# A minibinder against Hamiltosporidium ribosomal protein L26

Target, ribosomal protein L26 from Hamiltosporidium: MKFNKQVSSSRRKNRKRHFNASEEDRTKTMKCTLSKELRSLYGMRALPICVNDTVEVMRGQFKSIKGRVVEVIYKTYKVHVESCEVTKKSGQKVFMPIYYSNLRIHKLHIDEERMSYINRMVQSKKKVVEITSDTRLEVQ

Starting binder: QSEDYLEELLKLAIQLYKEFEKKIKEAKKEGDDYEAELAAEDREDILQLIKIAERQLAKEKKKKKQQ

In silico complex, binder last:
């Protein structure tokens, strides 16, 4: 009866998977459209929003304002943006939460982990682009 | 494949770097310090991308060698 030792506890696995799936699902849901320039550069239309990205607000009272992402609030699908604040009577500034679909990524905060993520996502969705008429000899 | 993507990304990023260098020179020639500063920030951002992409390309080539 030694074969049963290869089977892990399903209850512990199920609780861990449920928790991880919820976080992963919310991260996958909070994708923001890239600017035209970023789409051309990275070959992606949208990416999960991250802290330190620079975003443009597309709708609402902060429309057209660009600012750095300070915090991503996965529970409510909202983002705090540096220049999108209101001042309370006490003089304290607080962030106005902005729904992620109202944001467009203008600059990416890039690091090793994020570059690896982008590469992996492009590979899974990639159309092969042949280099047939490229005059790269002049540029490179 | 990952290596081809990183090579294409680097080519585009290096082209952008050169364009930002040109923008900085043009802005300084016109005395537009504000535009020169914006272009310098963009240059620094793309340089960071180039460095990361080069490191990851080197890692991908190393994996291929071990296969």

All structures here were predicted, and every verdict on binding was computed from their interfaces rather than measured.

## Helix 1 and the target's Leu41

Step 1 made L12N/L16F/E30R/K59R in the binder. Leu12 and Leu16 had both rested on target Leu41, Lys59 had grazed target Glu112, and Glu30 had no stable partner. Where these mutations were made, predicted affinity climbed, and all four were carried forward. Asn12 stayed against target Leu41 and hydrogen-bonded to its backbone and that of Ser40. Phe16 spread across target Glu37, Ser40 and Leu41, Arg59 formed a salt bridge to target Glu112, and Arg30 stayed free. Backbone anchoring, broader packing or charge pairing could each have helped.

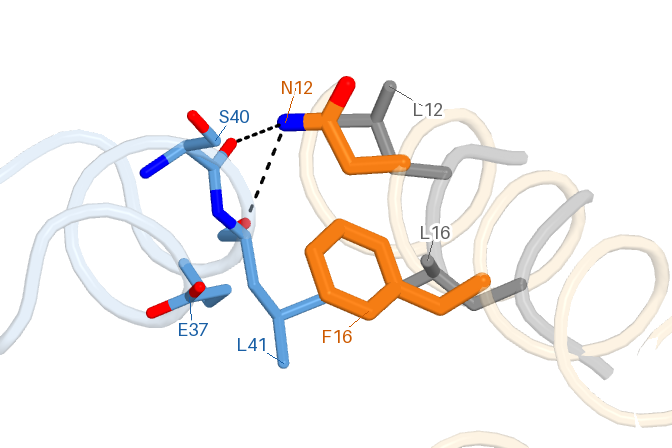
L12N and L16F beside target Glu37, Ser40 and Leu41, with old side chains gray, new ones orange and target residues blue. These views use one predicted model apiece and draw its polar contacts as dashes; a bond that most other predictions lack is treated as absent in the text.

Step 2 tried E8F, at a helix 1 glutamate with no lasting target contact. My read of the prediction was a gain in affinity, and the mutation was kept. Phe8 lay against target Gly43. Glycine leaves its backbone exposed, which probably gave the flat ring a surface to cover.

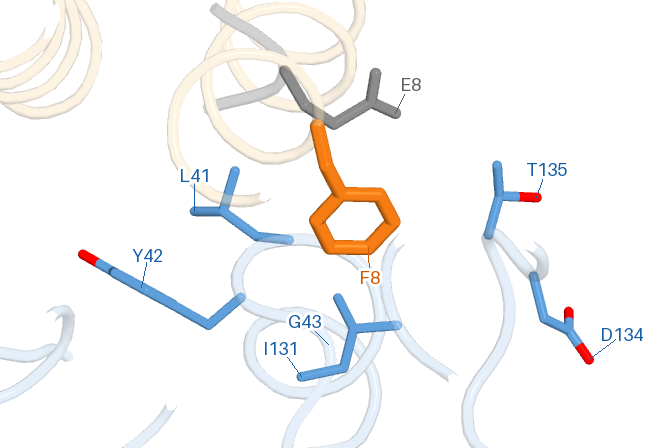
E8F near target Leu41, Tyr42 and Gly43.

Step 3 combined S2V/F8S/F16R/R59N. Ser2 had touched target Gln123, and the other three made the contacts just described. Our model estimated that binding diminished sharply. Ser8 and Asn59 lost their partners and Asn12 its backbone bonds. Val2 packed on target Asn119 and Gln123, and Arg16 hydrogen-bonded to target Glu37 and Ser40, but these apparently could not make up the losses.

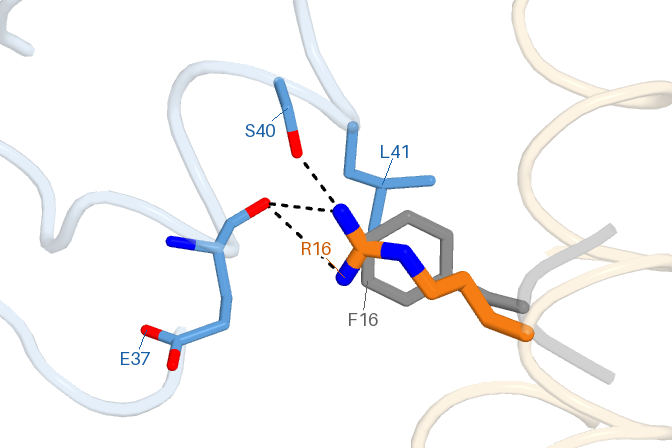
F16R beside target Glu37, Ser40 and Leu41.

## Helix 2 and the target's Ile110 to Asn119

Step 4 introduced Q48H/Q56V/K64R, all in helix 2. Only Gln56 had engaged the target, hydrogen-bonding to Glu112 and Ser116 and leaning on Met115. The set was expected to strengthen the complex, and became the best design so far. His48 bonded to the backbone of target Ile110, Val56 packed on target Glu112 and Met115, and Arg64 stayed free. Binder Ser2 and Leu6 also gained contacts with target Asn119, and Leu6 with Met115. Closer nonpolar packing may have offset the glutamine's lost bonds, though no mutation was tested alone.

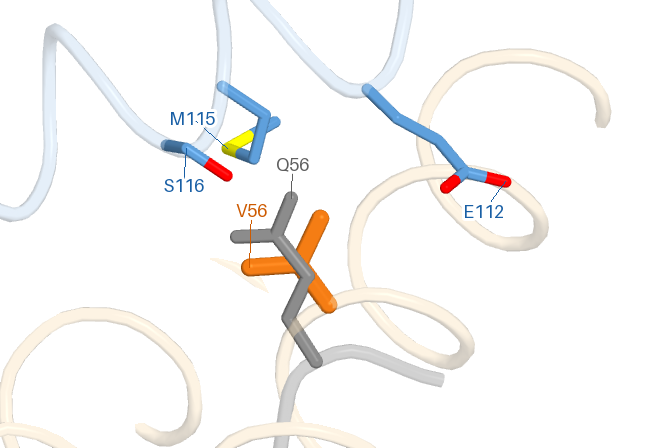
Q56V beside target Glu112, Met115 and Ser116.

Step 5 made S2T/L6Q/A53M/V56L. Ser2's backbone had bonded to target Asn119, Leu6 and Val56 had flanked target Met115, and Ala53 had just brushed it. Under this variant, the modelled interaction was disfavoured. Thr2 bonded to target Gln123 and Met53 reached target Met115, but Gln6 and Leu9 lost that methionine, and Leu56 only skimmed the surface. The packing around it seems to have been rearranged for the worse.

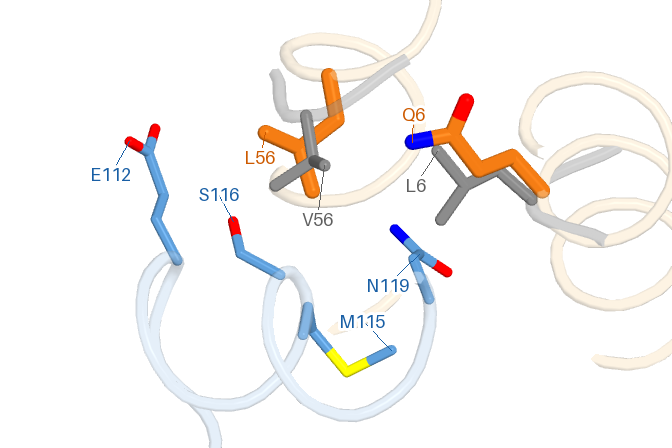
V56L and L6Q near target Glu112, Met115, Ser116 and Asn119.

## The groove around the target's Tyr42 and Met115

Step 6 tested F8H/L9W/A53N/E60S. Phe8 had covered target Gly43 and Leu9 had nestled among target Leu41, Tyr42 and Met115, while Ala53 and Glu60 made only glancing contacts. With these mutations, predicted affinity fell steeply. No reliable binding mode emerged, so I could only suspect that tryptophan overfilled the leucine's space.

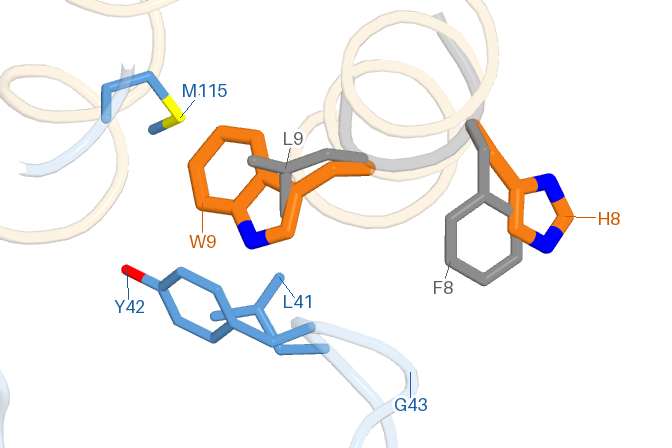
L9W and F8H overlaid on the earlier design's pose, near target Leu41, Tyr42, Gly43 and Met115.

Step 7 made E7R, reversing a helix 1 charge that had no steady target partner. I read the prediction as no real difference, and the mutation was not kept. Arg7 found no partner either, as would suit a position facing solvent.

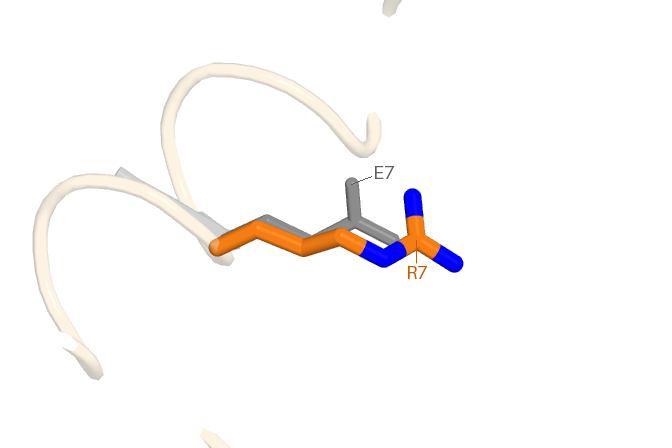
E7R, with no target residue close enough to draw.

Step 8 combined Y5M/F16R/H48L/L49W. Tyr5 had bonded to the backbone of target Tyr42 and packed on Met44, Ile118 and Val122. Leu49 had sat against target Leu41, Tyr42 and Ile110, with Phe16 and His48 holding their earlier contacts. The model estimated much diminished binding. It could not place the binder confidently, and with both helices altered, no single cause stood out.

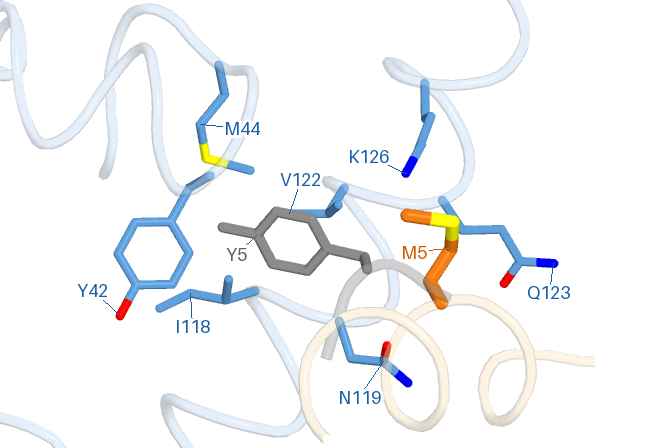
Y5M near target Tyr42, Met44, Ile118 and Val122.

Step 9 tried F16T/H48L/L49Y/V56R, replacing Phe16 over target Leu41, His48 and Leu49 at target Ile110, and Val56 at target Met115. The complex was expected to weaken greatly, and its geometry was uncertain. Leucine cannot make the histidine's side-chain hydrogen bond, and the larger Tyr49 and Arg56 may have crowded the interface.

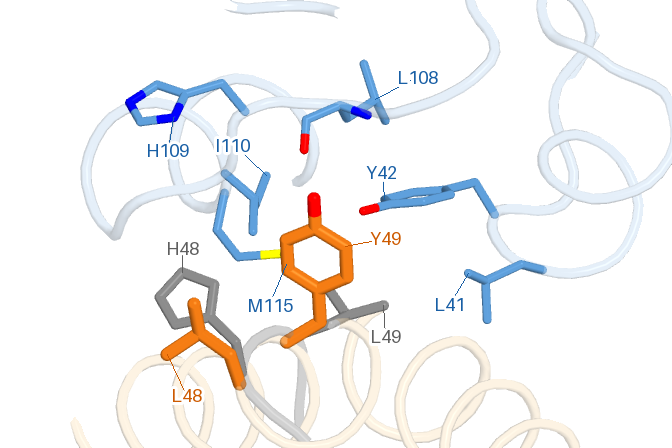
L49Y and H48L overlaid on the earlier design's pose, near target Leu41, Tyr42, Ile110 and Met115.

## The target's Lys107 and Asn119

Step 10 made L6M/A13K/D45I. Leu6 had packed on target Met115 and Asn119, Ala13 had grazed target Leu41, and Asp45 had formed a salt bridge with target Lys107. Under this variant, the computed interaction was strongly disfavoured, with no dependable pose. Removing an acid and adding a long lysine near a hydrophobic patch were both plausible causes.

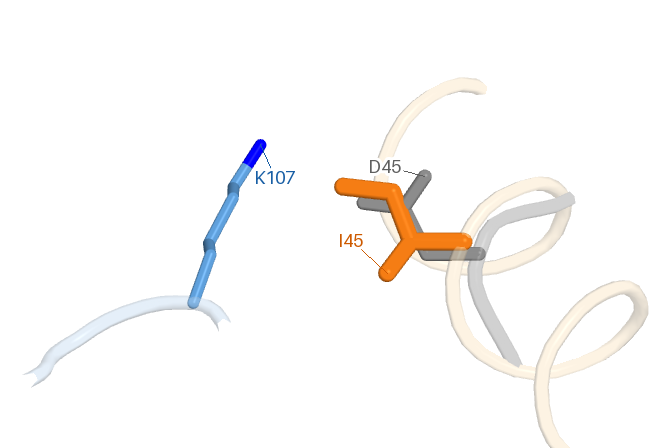
D45I overlaid on the earlier design's pose, beside target Lys107.

Step 11 tested S2N/F16I/D45I, at the residues meeting target Asn119, the Glu37 to Leu41 patch and Lys107, respectively. Here predicted affinity dropped. Asn2 lost contact, Ile16 reached only target Leu41, and Ile45 hardly met target Lys107. The loss was milder than in step 10, suggesting that D45I alone had not explained that collapse.

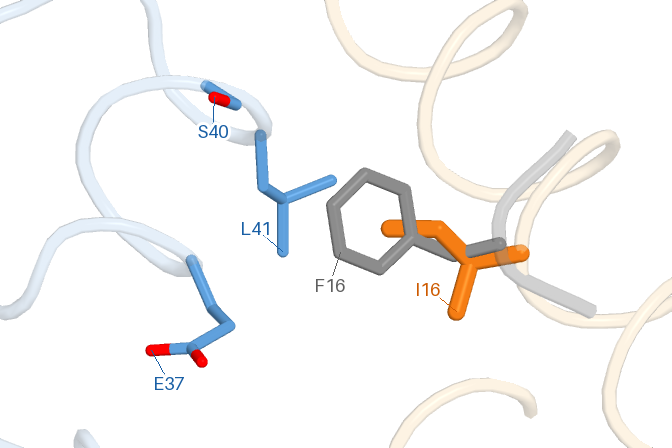
F16I beside target Glu37, Ser40 and Leu41.

Step 12 introduced S2G/L6A/L49M. Ser2 and Leu6 had held target Asn119, and Leu49 had bridged target Leu41, Tyr42 and Ile110. My reading of the prediction was a loss in affinity. Met49 kept the leucine's partners and added target Met115, whereas Gly2 and Ala6 disengaged and Tyr5 lost target Met44. A loosened N-terminal end seemed the likelier cause.

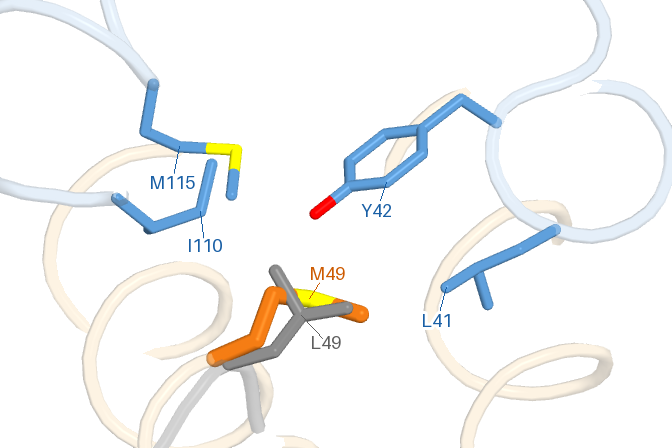
L49M among target Leu41, Tyr42, Ile110 and Met115.

## Contacts along both binder helices

Step 13 made L49W/R55N/V56R. Besides Leu49 in the groove, this replaced Arg55, salt-bridged to target Glu112, and Val56, packed beside it. Our model estimated far weaker binding and settled on no trustworthy pose. Every aromatic tried at binder position 49 had now accompanied that result, hinting at limited room, though always alongside other mutations.

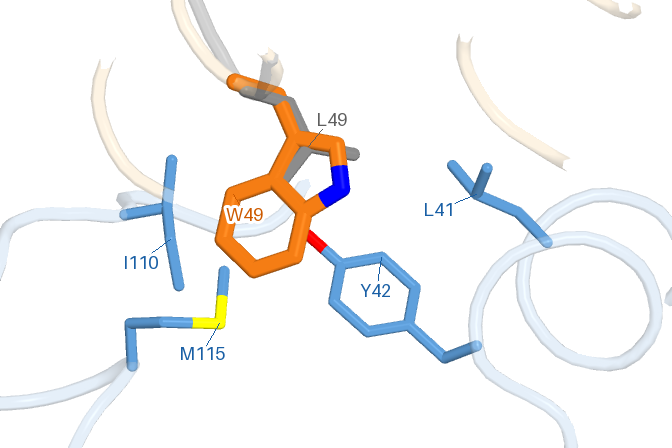
L49W overlaid on the earlier design's pose, near target Leu41, Tyr42, Ile110 and Met115.

Step 14 tested Y5M alone, at the tyrosine linking the target's Tyr42 backbone with Met44, Ile118 and Val122. It was expected to weaken the complex severely. Met5 still packed on target Ile118 and Val122 and reached Asn119, but the hydrogen bond and the Met44 contact were gone, as was binder Ser2's backbone bond. Hydrophobicity alone apparently could not replace a ring carrying a hydroxyl, and this mutation might have accounted for much of step 8.

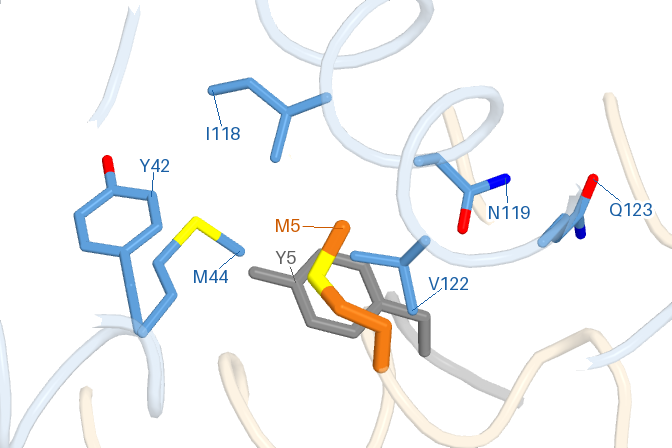
Y5M beside target Tyr42, Met44, Ile118, Asn119 and Val122.

Step 15 combined Y5I/A53W/R55K, changing that same tyrosine, the alanine skimming target Met115 and the arginine paired with target Glu112. The predicted interaction was heavily disfavoured, and the binder's placement was unresolved. Losing the tyrosine again offered an explanation, although the bulk of Trp53 could have contributed.

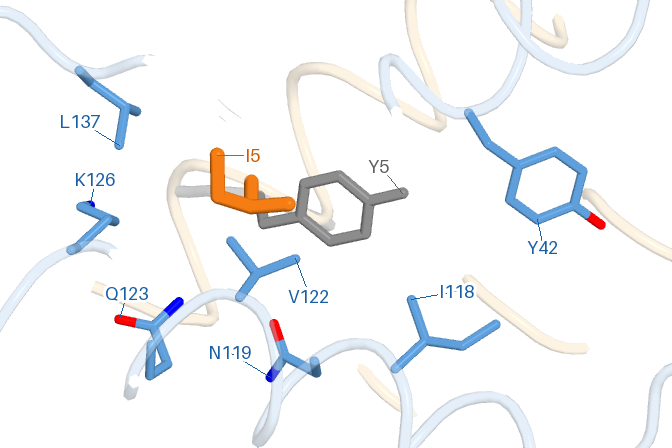
Y5I overlaid on the earlier design's pose, near target Tyr42, Ile118 and Val122.

Step 16 made F8W/H48Y/I52Y. Phe8 had lain on target Gly43, His48 had bonded to target Ile110, and Ile52 had packed on target Asp111, Glu112 and Met115. With these mutations, computed affinity plunged. All three rings touched the target, but Tyr48 lacked the backbone bond, Tyr52 missed target Asp111, and binder Ser2, Tyr5 and Leu6 each lost a contact. The added bulk may have unseated the binder.

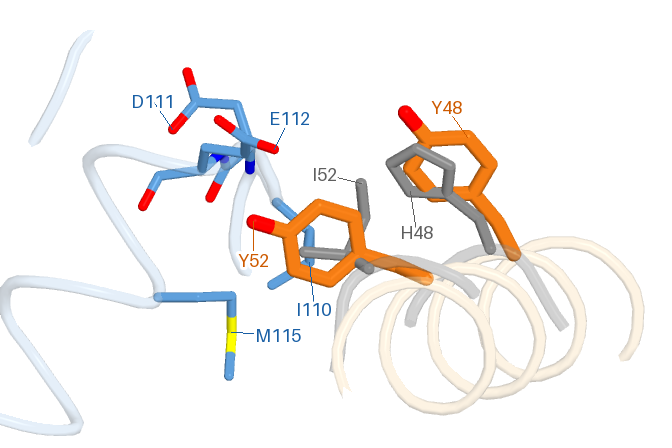
I52Y and H48Y beside target Ile110, Asp111, Glu112 and Met115.

Step 17 tried Q1S/F16Y/E37R/K65L. Gln1's backbone had bonded to target Gln123 and Phe16 had covered target Glu37, Ser40 and Leu41, while the binder's own Glu37 and Lys65 had no stable contacts. I read the prediction as essentially unchanged affinity, and the set was not adopted. Ser1 kept the bond, which needs no particular side chain. Tyr16 stayed on target Leu41 and bonded to the backbone of target Glu37, perhaps an even trade, and Arg37 and Leu65 remained free.

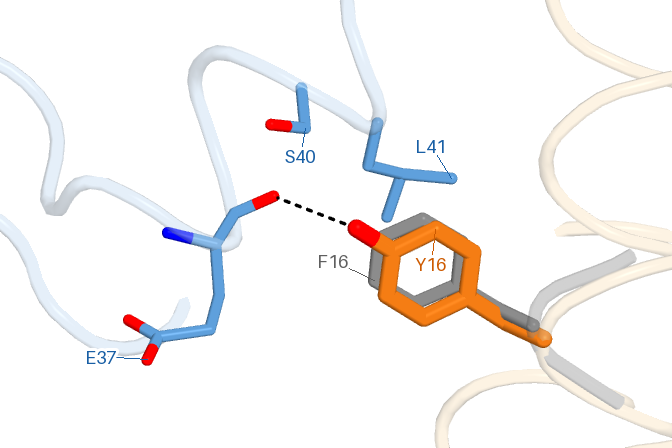
F16Y beside target Glu37, Ser40 and Leu41.

## What the target wants

The best design overall came from step 4 and carried E8F/L12N/L16F/E30R/Q48H/Q56V/K59R/K64R. It had a confidently modelled interface and was predicted to bind far better than the start.

Final binder: QSEDYLEFLLKNAIQFYKEFEKKIKEAKKRGDDYEAELAAEDREDILHLIKIAERVLAREKKKRKQQ

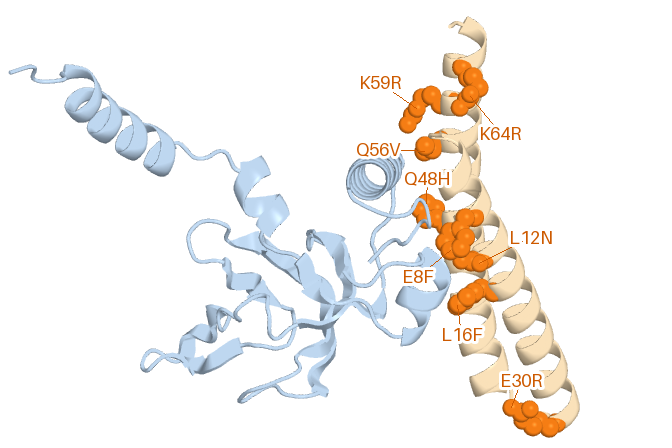
The final complex, with the target pale blue, the binder pale orange and side chains that differ from the start as orange spheres.

The clearest evidence came from single mutations. The predictions favoured tyrosine at binder position 5, bonded to the target's Tyr42 backbone, and phenylalanine at position 8, over target Gly43.

Less directly, they favoured moderately sized aliphatic residues against the target's Leu41, Tyr42, Ile110 and Met115, supplied by binder Leu6, Leu9, Leu49, Ile52 and Val56. Phenylalanine or tyrosine suited binder position 16. Around this core, the preferred design used Asn12 and His48 to hydrogen-bond with target backbone, Asp45 to pair with target Lys107, and Arg55 and Arg59 to pair with target Glu112.

The predictions argued against replacing binder Tyr5, and against sets that put aromatics at binder positions 9, 49 or 52, made Leu6 small or polar, or removed salt bridges. Changing charge away from the interface appeared to offer little.